Interviewer: The binder covers a face of β-strands, with neighbouring helices and loops, on a TonB C-terminal domain-containing protein.

Target: MRNFLRAISFLLLFSCQNTTVPAMAEPASKNIDKILPEQTMKLEKRHDSKPKDNKVYSVSEVEILPKFPGGIQKFYAFLKKNYVIPQELMNDEASRGGVFATIKIEKDGSFSEIKILRDIGYGSGKELERVLRLSPNWIPAIKDGNPVRCLYSIPYYVQ

Starting minibinder: QKKPIMKEITKDELFSLFQSLSEMKKEMPGGGEEQVKFMLAELYEEFKDDDEYKDDFEEFLNKL

Computed backbone of the complex, before any changes:
């Protein structure tokens, strides 16, 4: 089953905690070289050697914004190529305007959520969502040299 | 018949809209200036009387 505690005593040799890391001949070694950072930092995730970060960052918090492959011009060309303007909207000049969406872009550049913030009628927001679901993966946002989850809002002018 | 911006928009979502509009202005061929101006005007009308957002909105506009 698990004697994880015993294995954690690490060798069950519970000679009291003598057991820490291999070289420990130095029991308690807590203030040894490596220990200090662990104790003093609130970066415990470093203890696992791999930080775990489920946060969705805002665009103000990242160093490199997420990006459609080939850049913003290619993104808007992709939208224009795939977006089907509802006929009723084409015939209703007073309804022209911006359709706004927010996407959550994952560390691999895929979208985990698409939220329509505003549409201008005739299914214009649902159509933007449909087109966004056709998107290739983006290049994700970067913070501290690592890809991070990021929210990103998209204005699309429909005329 | 335009619909209002969703009541549950967050400040982070709104700031990202302004960031994206700034990118369109800087990087699109022809600048995209008329489309950007139109959409900024729509956002202004939606938020000009919102005490929580109006100062942030004005500050962002001044940086564009």
């Amino acid at each position: 089953m698990r004697n994880f505690l015993r294995a954690i005593s690490f060798l069950l040799l519970f000679s009291c905690q003598n057991t820490t890391v291999p070289a420990m001949a130095e029991p308690a070694s807590k203030n040894i070289d490596k220990i200090l950072p662990e104790q003093t930092m609130k970066l415990e995730k470093r203890h696992d050697s791999k930080p775990k970060d489920n946060k969705v960052y805002s665009v103000s918090e990242v160093e490199i914004l997420p990006k459609f492959p080939g850049g913003i011009q290619k993104f808007y060309a992709f939208l224009k190529k795939n977006y089907v303007i509802p006929q009723e909207l084409m015939n209703d000049e007073a309804s022209r305007g911006g359709v706004f969406a927010t996407i959550k872009i994952e560390k691999d550049g895929s979208f985990s959520e698409i939220k329509i913030l505003r549409d201008i009628g005739y299914g214009s927001g649902k159509e933007l969502e449909r087109v966004l679901r056709l998107s290739p993966n983006w290049i994700p946002a970067i913070k501290d040299g690592n890809p991070v989850r990021c929210l990103y809002s998209i204005p699309y002018y429909v005329q | 018949q335009k619909k209002p911006i969703m009541k549950e928009i967050t400040k982070d979502e709104l700031f990202s809209l302004f960031q994206s509009l700034s990118e369109m202005k800087k990087e699109m061929p022809g600048g995209g200036e008329e489309q950007v101006k139109f959409m900024l005007a729509e956002l202004y009308e939606e938020f000009k009387d919102d005490d929580e957002y109006k100062d942030d909105f004005e500050e962002f506009l001044n940086k564009l």

How do they meet?

Designer: The binder's opening loop follows target L117 to I120, its first helix crosses target S153 and P155, and its second lies over target F100 and Y157. All structures and binding changes here are computed, not measured. Mutations are always in the binder, and each trial is compared with the baseline, the best design so far.

Interviewer: What does I5K+S16A+G31E do?

Designer: It is predicted to stabilize the complex and becomes the baseline. Binder A16 gives up serine's hydrogen bond to the target S153 backbone but still packs against target V59, Y152 and S153. Binder E31 gains a hydrogen bond to target Q159, while K5 loses isoleucine's packing on target F100 and R118. No single mutation can be credited.

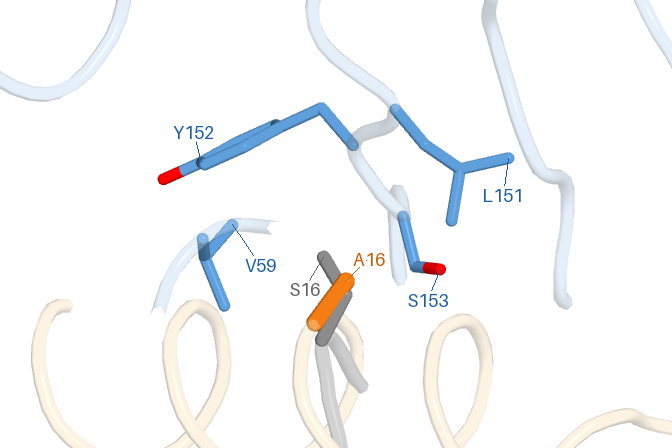
S16A beside target V59, Y152 and S153, with the old side chain gray, the new one orange and target residues blue. Here and below, any dashes link polar atoms that lie close in one sampled model; the text counts only contacts that most of the models share.

Interviewer: And I9L+E13D+E42Y?

Designer: The prediction is a strongly destabilized complex. Binder L9 and Y42 both add packing on target F100, but position 13 loses its salt bridge to target K115, and position 42 loses its own to target R118. Extra packing apparently cannot replace those charge pairs.

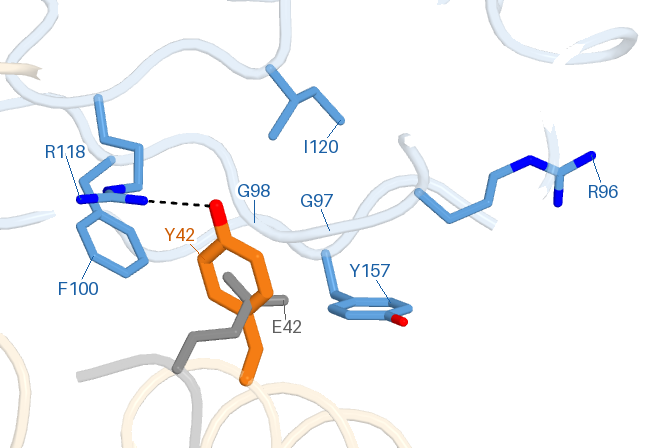
E42Y with target G98, F100 and R118.

Interviewer: What about A16T+Q35H?

Designer: This pair is predicted to destabilize the complex greatly. Both residues keep their partners, with binder H35 still against target Y157, so the contacts explain little. Branched threonine may fit poorly beside target Y152 and S153.

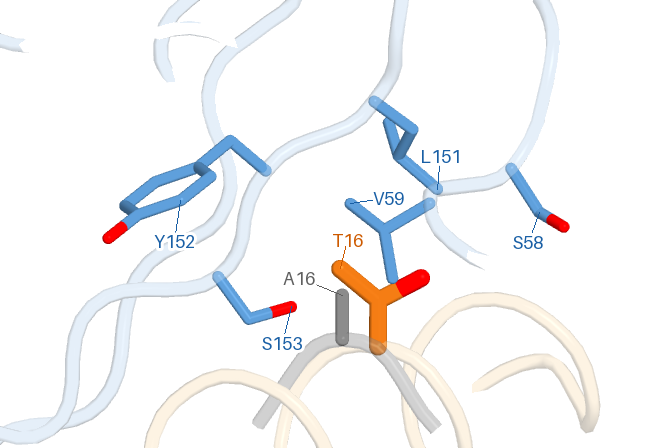
A16T with target V59, Y152 and S153.

Interviewer: How does E13D+E27V fare?

Designer: It is predicted to destabilize the complex. This time binder D13 keeps the salt bridge to target K115, though the shorter side chain no longer reaches target L151. Binder V27 stays against target I72, while binder E23 loses its hydrogen bond to target Y152. Keeping the charge at 13 does not ensure a good result.

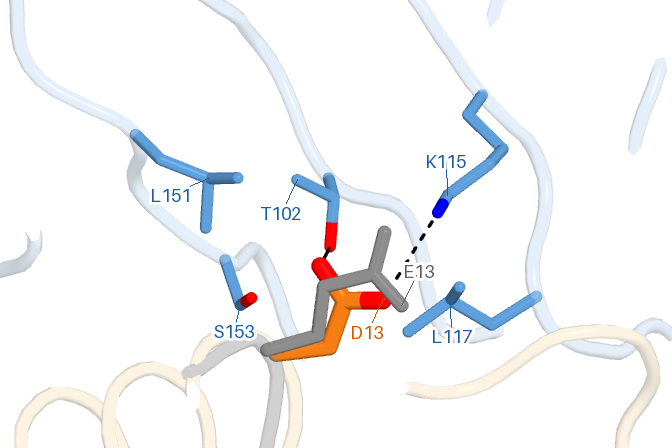
E13D with target T102, K115 and L151.

Interviewer: What happens with D12N+F15N?

Designer: A more stable complex is predicted, and both mutations join the baseline. Binder N12 rests on target S58 as aspartate does, and position 15 only grazes target V59 either way. The contacts give no clear reason, though replacing a little-used hydrophobic ring with a polar group may help.

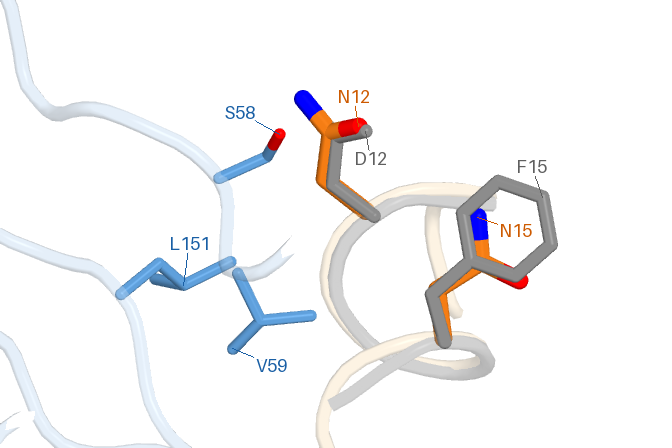
D12N and F15N near target S58 and V59.

Interviewer: And N15K+Q35M?

Designer: Together they are predicted to destabilize the complex. Binder K15 gains packing on target V59 and a hydrogen bond to target S60. Binder M35 stays on target Y157 but cannot make glutamine's hydrogen bond to target Q159, which may outweigh the gain.

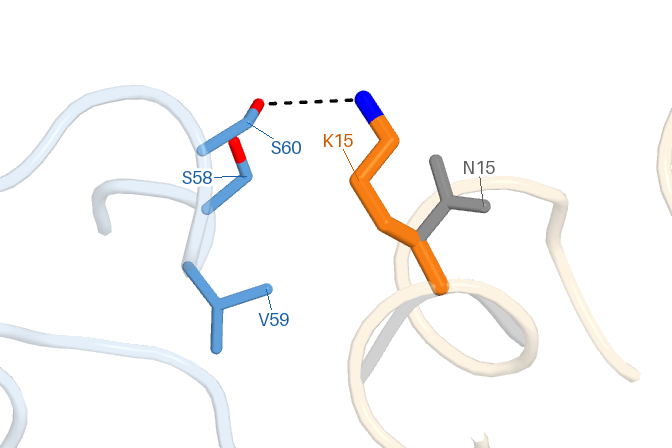
N15K with target V59 and S60.

Interviewer: What does M6L+K7I change?

Designer: The complex is predicted to be destabilized. Binder L6 still lies against target F100, L117 and R118, and binder I7 keeps the backbone pairing with target L117. With the same partners present, the cause is unclear.

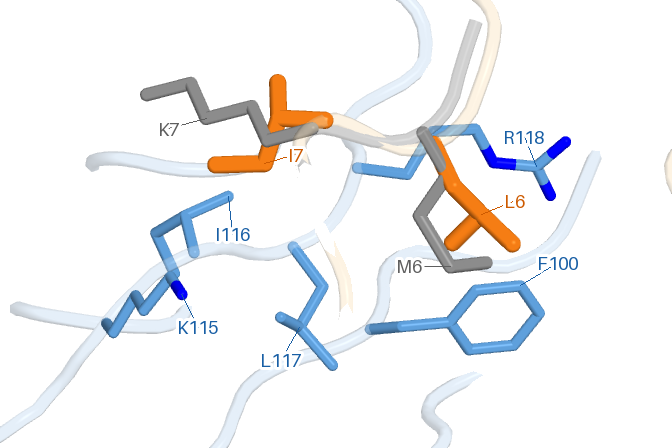
M6L and K7I with target F100, L117 and R118.

Interviewer: How about K5E+L43V?

Designer: This too is predicted to destabilize the complex. Position 5 hardly meets the target in either form. Binder V43 still touches target F100, but perhaps covers the ring less well than leucine. Binder K3 also loses its hold on target R96 and I120.

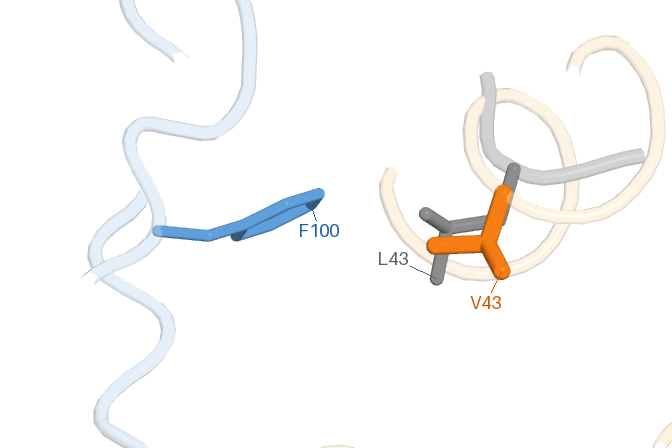
L43V with target F100.

Interviewer: And L17H+F38M?

Designer: Destabilization is the predicted result. Binder H17 adds hydrogen bonding to target S153, but puts a polar ring against hydrophobic target F100 and P155, a plausible cost. Binder M38 stays on target Y157, while binder K7 loses its backbone pairing with target L117.

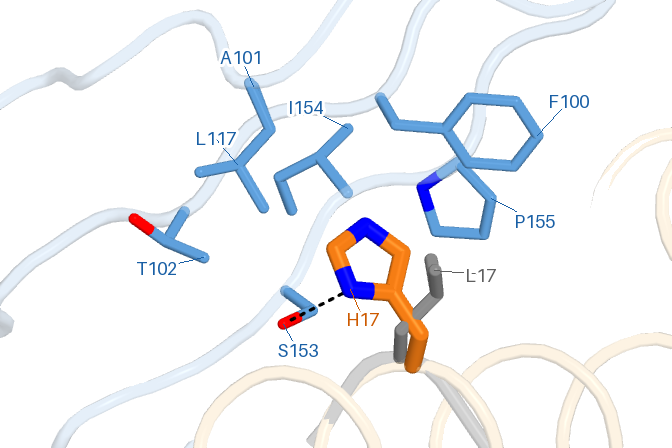
L17H with target F100, S153 and P155.

Interviewer: What comes of P4L+E13V+Q19N?

Designer: The trio is predicted to destabilize the complex. Binder V13 loses the salt bridge to target K115 and the hydrogen bond to target S153. Binder L4 gains backbone pairing with target D119 as binder K7 loses its pairing, suggesting the loop shifts. Binder position 19 trades target L65 for V59.

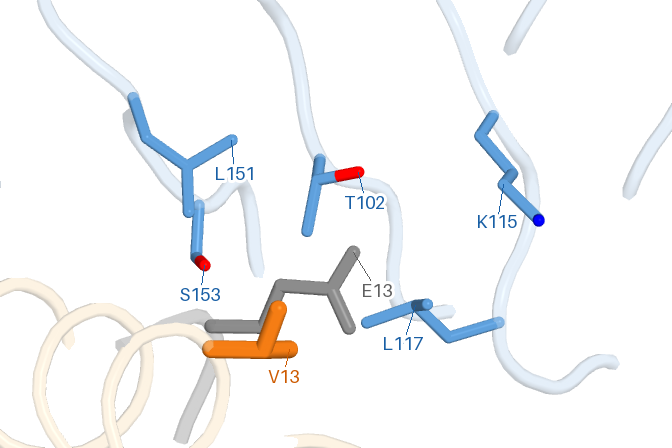
E13V with target T102, K115 and L117.

Interviewer: And M6E+N15E+E27R?

Designer: These are predicted to leave the complex destabilized. Binder E6 abandons methionine's patch on target F100, L117 and R118, probably because a carboxylate suits that largely hydrophobic surface poorly. Binder E15 gains a hydrogen bond to target S60, and binder R27 keeps glutamate's contacts.

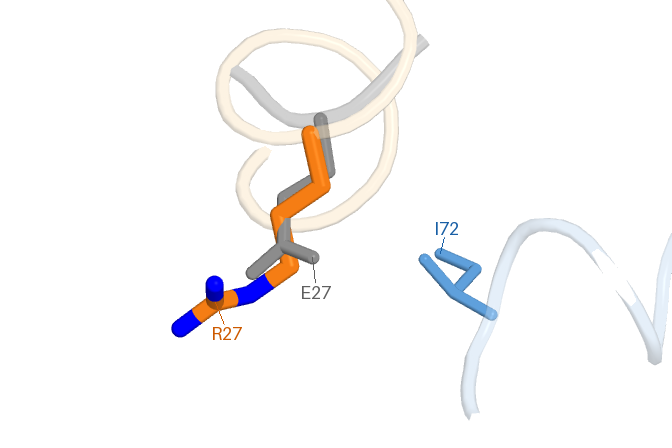
E27R with target I72.

Interviewer: What about A16L+F38Y+L43T?

Designer: A large destabilization is predicted. Binder L16 leaves target Y152 and S153 for L151, as though too big for alanine's spot. The smaller, polar binder T43 nearly loses target F100, while binder Y38 remains on target Y157.

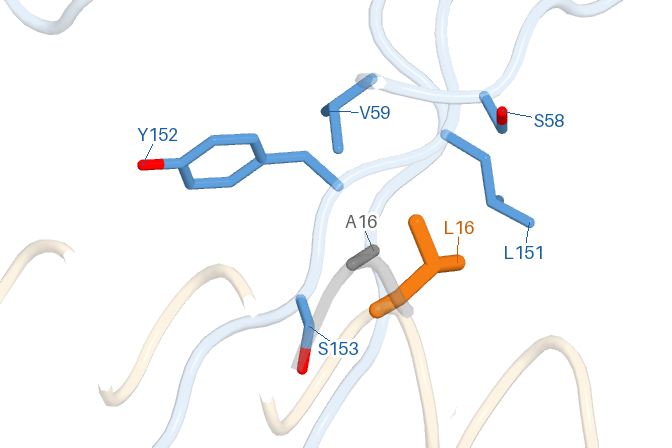
A16L with target L151, Y152 and S153.

Interviewer: How does A16V+S20F+F38E do?

Designer: It is predicted to destabilize the complex severely. Binder F20 reaches target I72, F75 and I154, but loses serine's hydrogen bond to the target S153 backbone. With binder V16 also larger, the helix may sit less snugly. Binder E38 places a charge against the ring of target Y157.

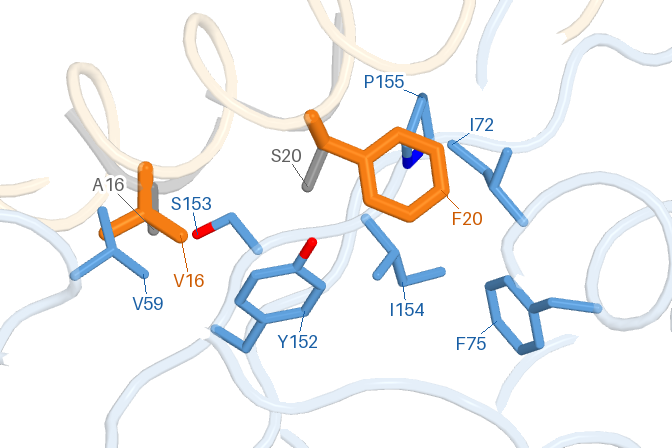
S20F and A16V with target I72, F75, Y152 and S153.

Interviewer: And P4V+S20D?

Designer: The complex is predicted to be heavily destabilized. Binder V4, like proline, only skims the target. Binder D20 still hydrogen bonds to target S153 but loses packing on target P155. Burying a charge against this strand may be costly.

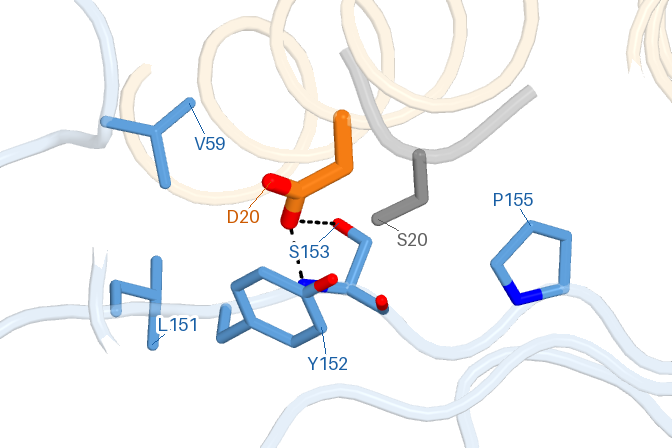
S20D with target Y152, S153 and P155.

Interviewer: What does P4F+E8D give?

Designer: Predicted stability is essentially unchanged, so the baseline stays. Binder F4 packs along target R118, D119 and I120, while binder K3 loses its contacts there and at target R96, possibly an even trade. Binder D8 keeps the backbone hydrogen bond to target K115.

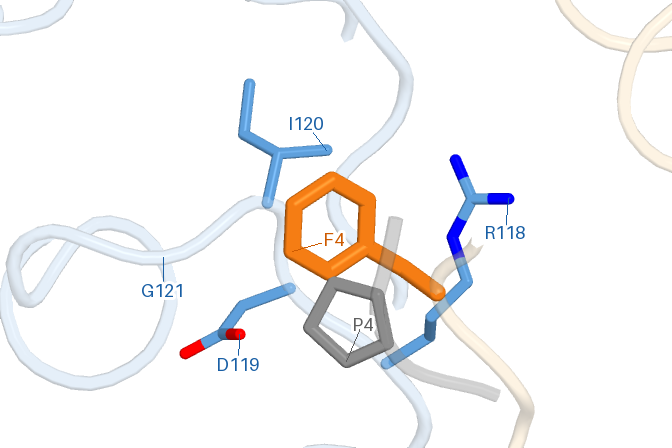
P4F with target R118, D119 and I120.

Interviewer: How about S20I+E42R?

Designer: That is predicted to destabilize the complex sharply. Binder I20 cannot make serine's hydrogen bond to target S153. Binder R42 loses the bond to the target G98 backbone and replaces the salt bridge to target R118 with a like charge, which should repel.

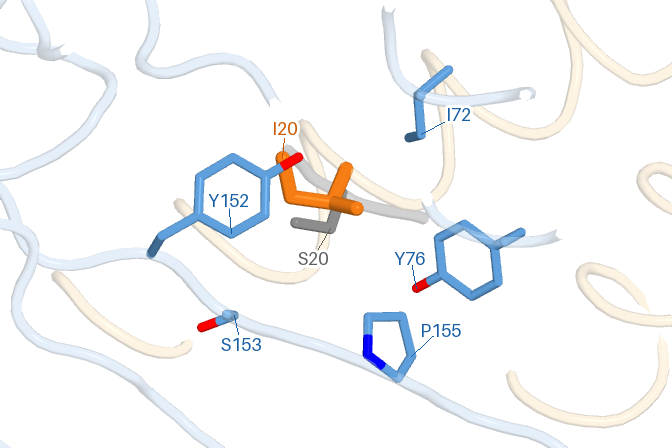
S20I with target Y152, S153 and P155.

Interviewer: And F38W+L43Y?

Designer: Here the predicted destabilization is large. Binder W38 stays on target Y157, but binder Y43 moves from target F100 to R118, and binder M39 loses F100 too. The larger rings seem to disrupt how the second helix covers that residue.

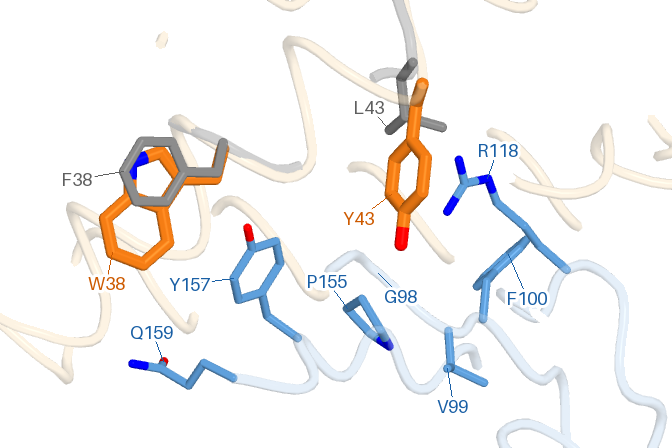
L43Y and F38W with target F100, R118 and Y157.

Interviewer: What happens with K3R+I9T+E13P?

Designer: They are predicted to destabilize the complex markedly. Binder R3 and T9 make no lasting target contact, giving up target R96, I120 and L117. Binder P13 loses the salt bridge to target K115, and proline may also strain the helix.

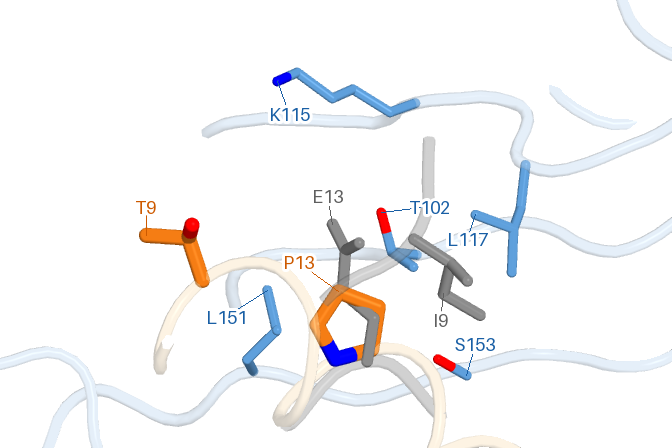
E13P and I9T with target K115, L117 and S153.

Interviewer: And K5E+A16S+S20A?

Designer: The combination is predicted to destabilize the complex. Binder S16 regains its hydrogen bond to the target S153 backbone while binder A20 loses one, and binder E5 stays marginal. The hydroxyl seems more useful at 20 than at 16.

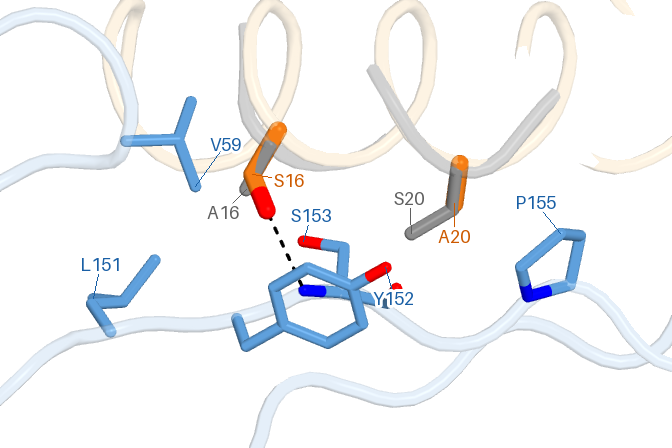
A16S and S20A with target Y152, S153 and P155.

Interviewer: Which design comes out best?

Designer: The one carrying I5K+S16A+G31E and D12N+F15N, which is predicted to form a more stable complex than the starting design.

Final binder: QKKPKMKEITKNELNALFQSLSEMKKEMPGEGEEQVKFMLAELYEEFKDDDEYKDDFEEFLNKL

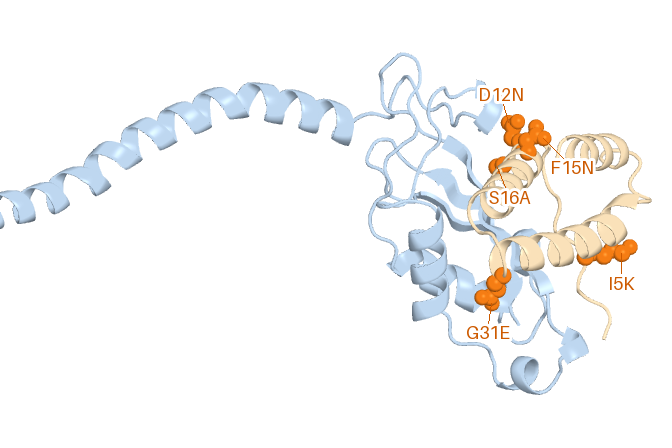
The final complex, with the target pale blue, the binder pale orange and the side chains that differ from the start as orange spheres.

Interviewer: What does this target want from a binder?

Designer: Every trial combines mutations, so these preferences are inferences. The predictions favor glutamates at binder positions 13 and 42, paired with target K115 and R118. They favor small residues against target Y152 and S153: alanine at binder 16 and a hydrogen-bonding serine at 20.

Hydrophobic binder M6, L17, M39 and L43 should cover target F100, with binder I9 on target L117 and binder F38 on target Y157. The opening loop does well to keep its backbone pairing with target L117, and neutral polar residues suit binder positions 12 and 15.

The predictions argue against bulk at binder 16 or 20, a negative charge at 20, a positive one at 42, and polar replacements around target F100. They give no reason to add contacts at the expense of the salt bridges or the close fit of the first helix.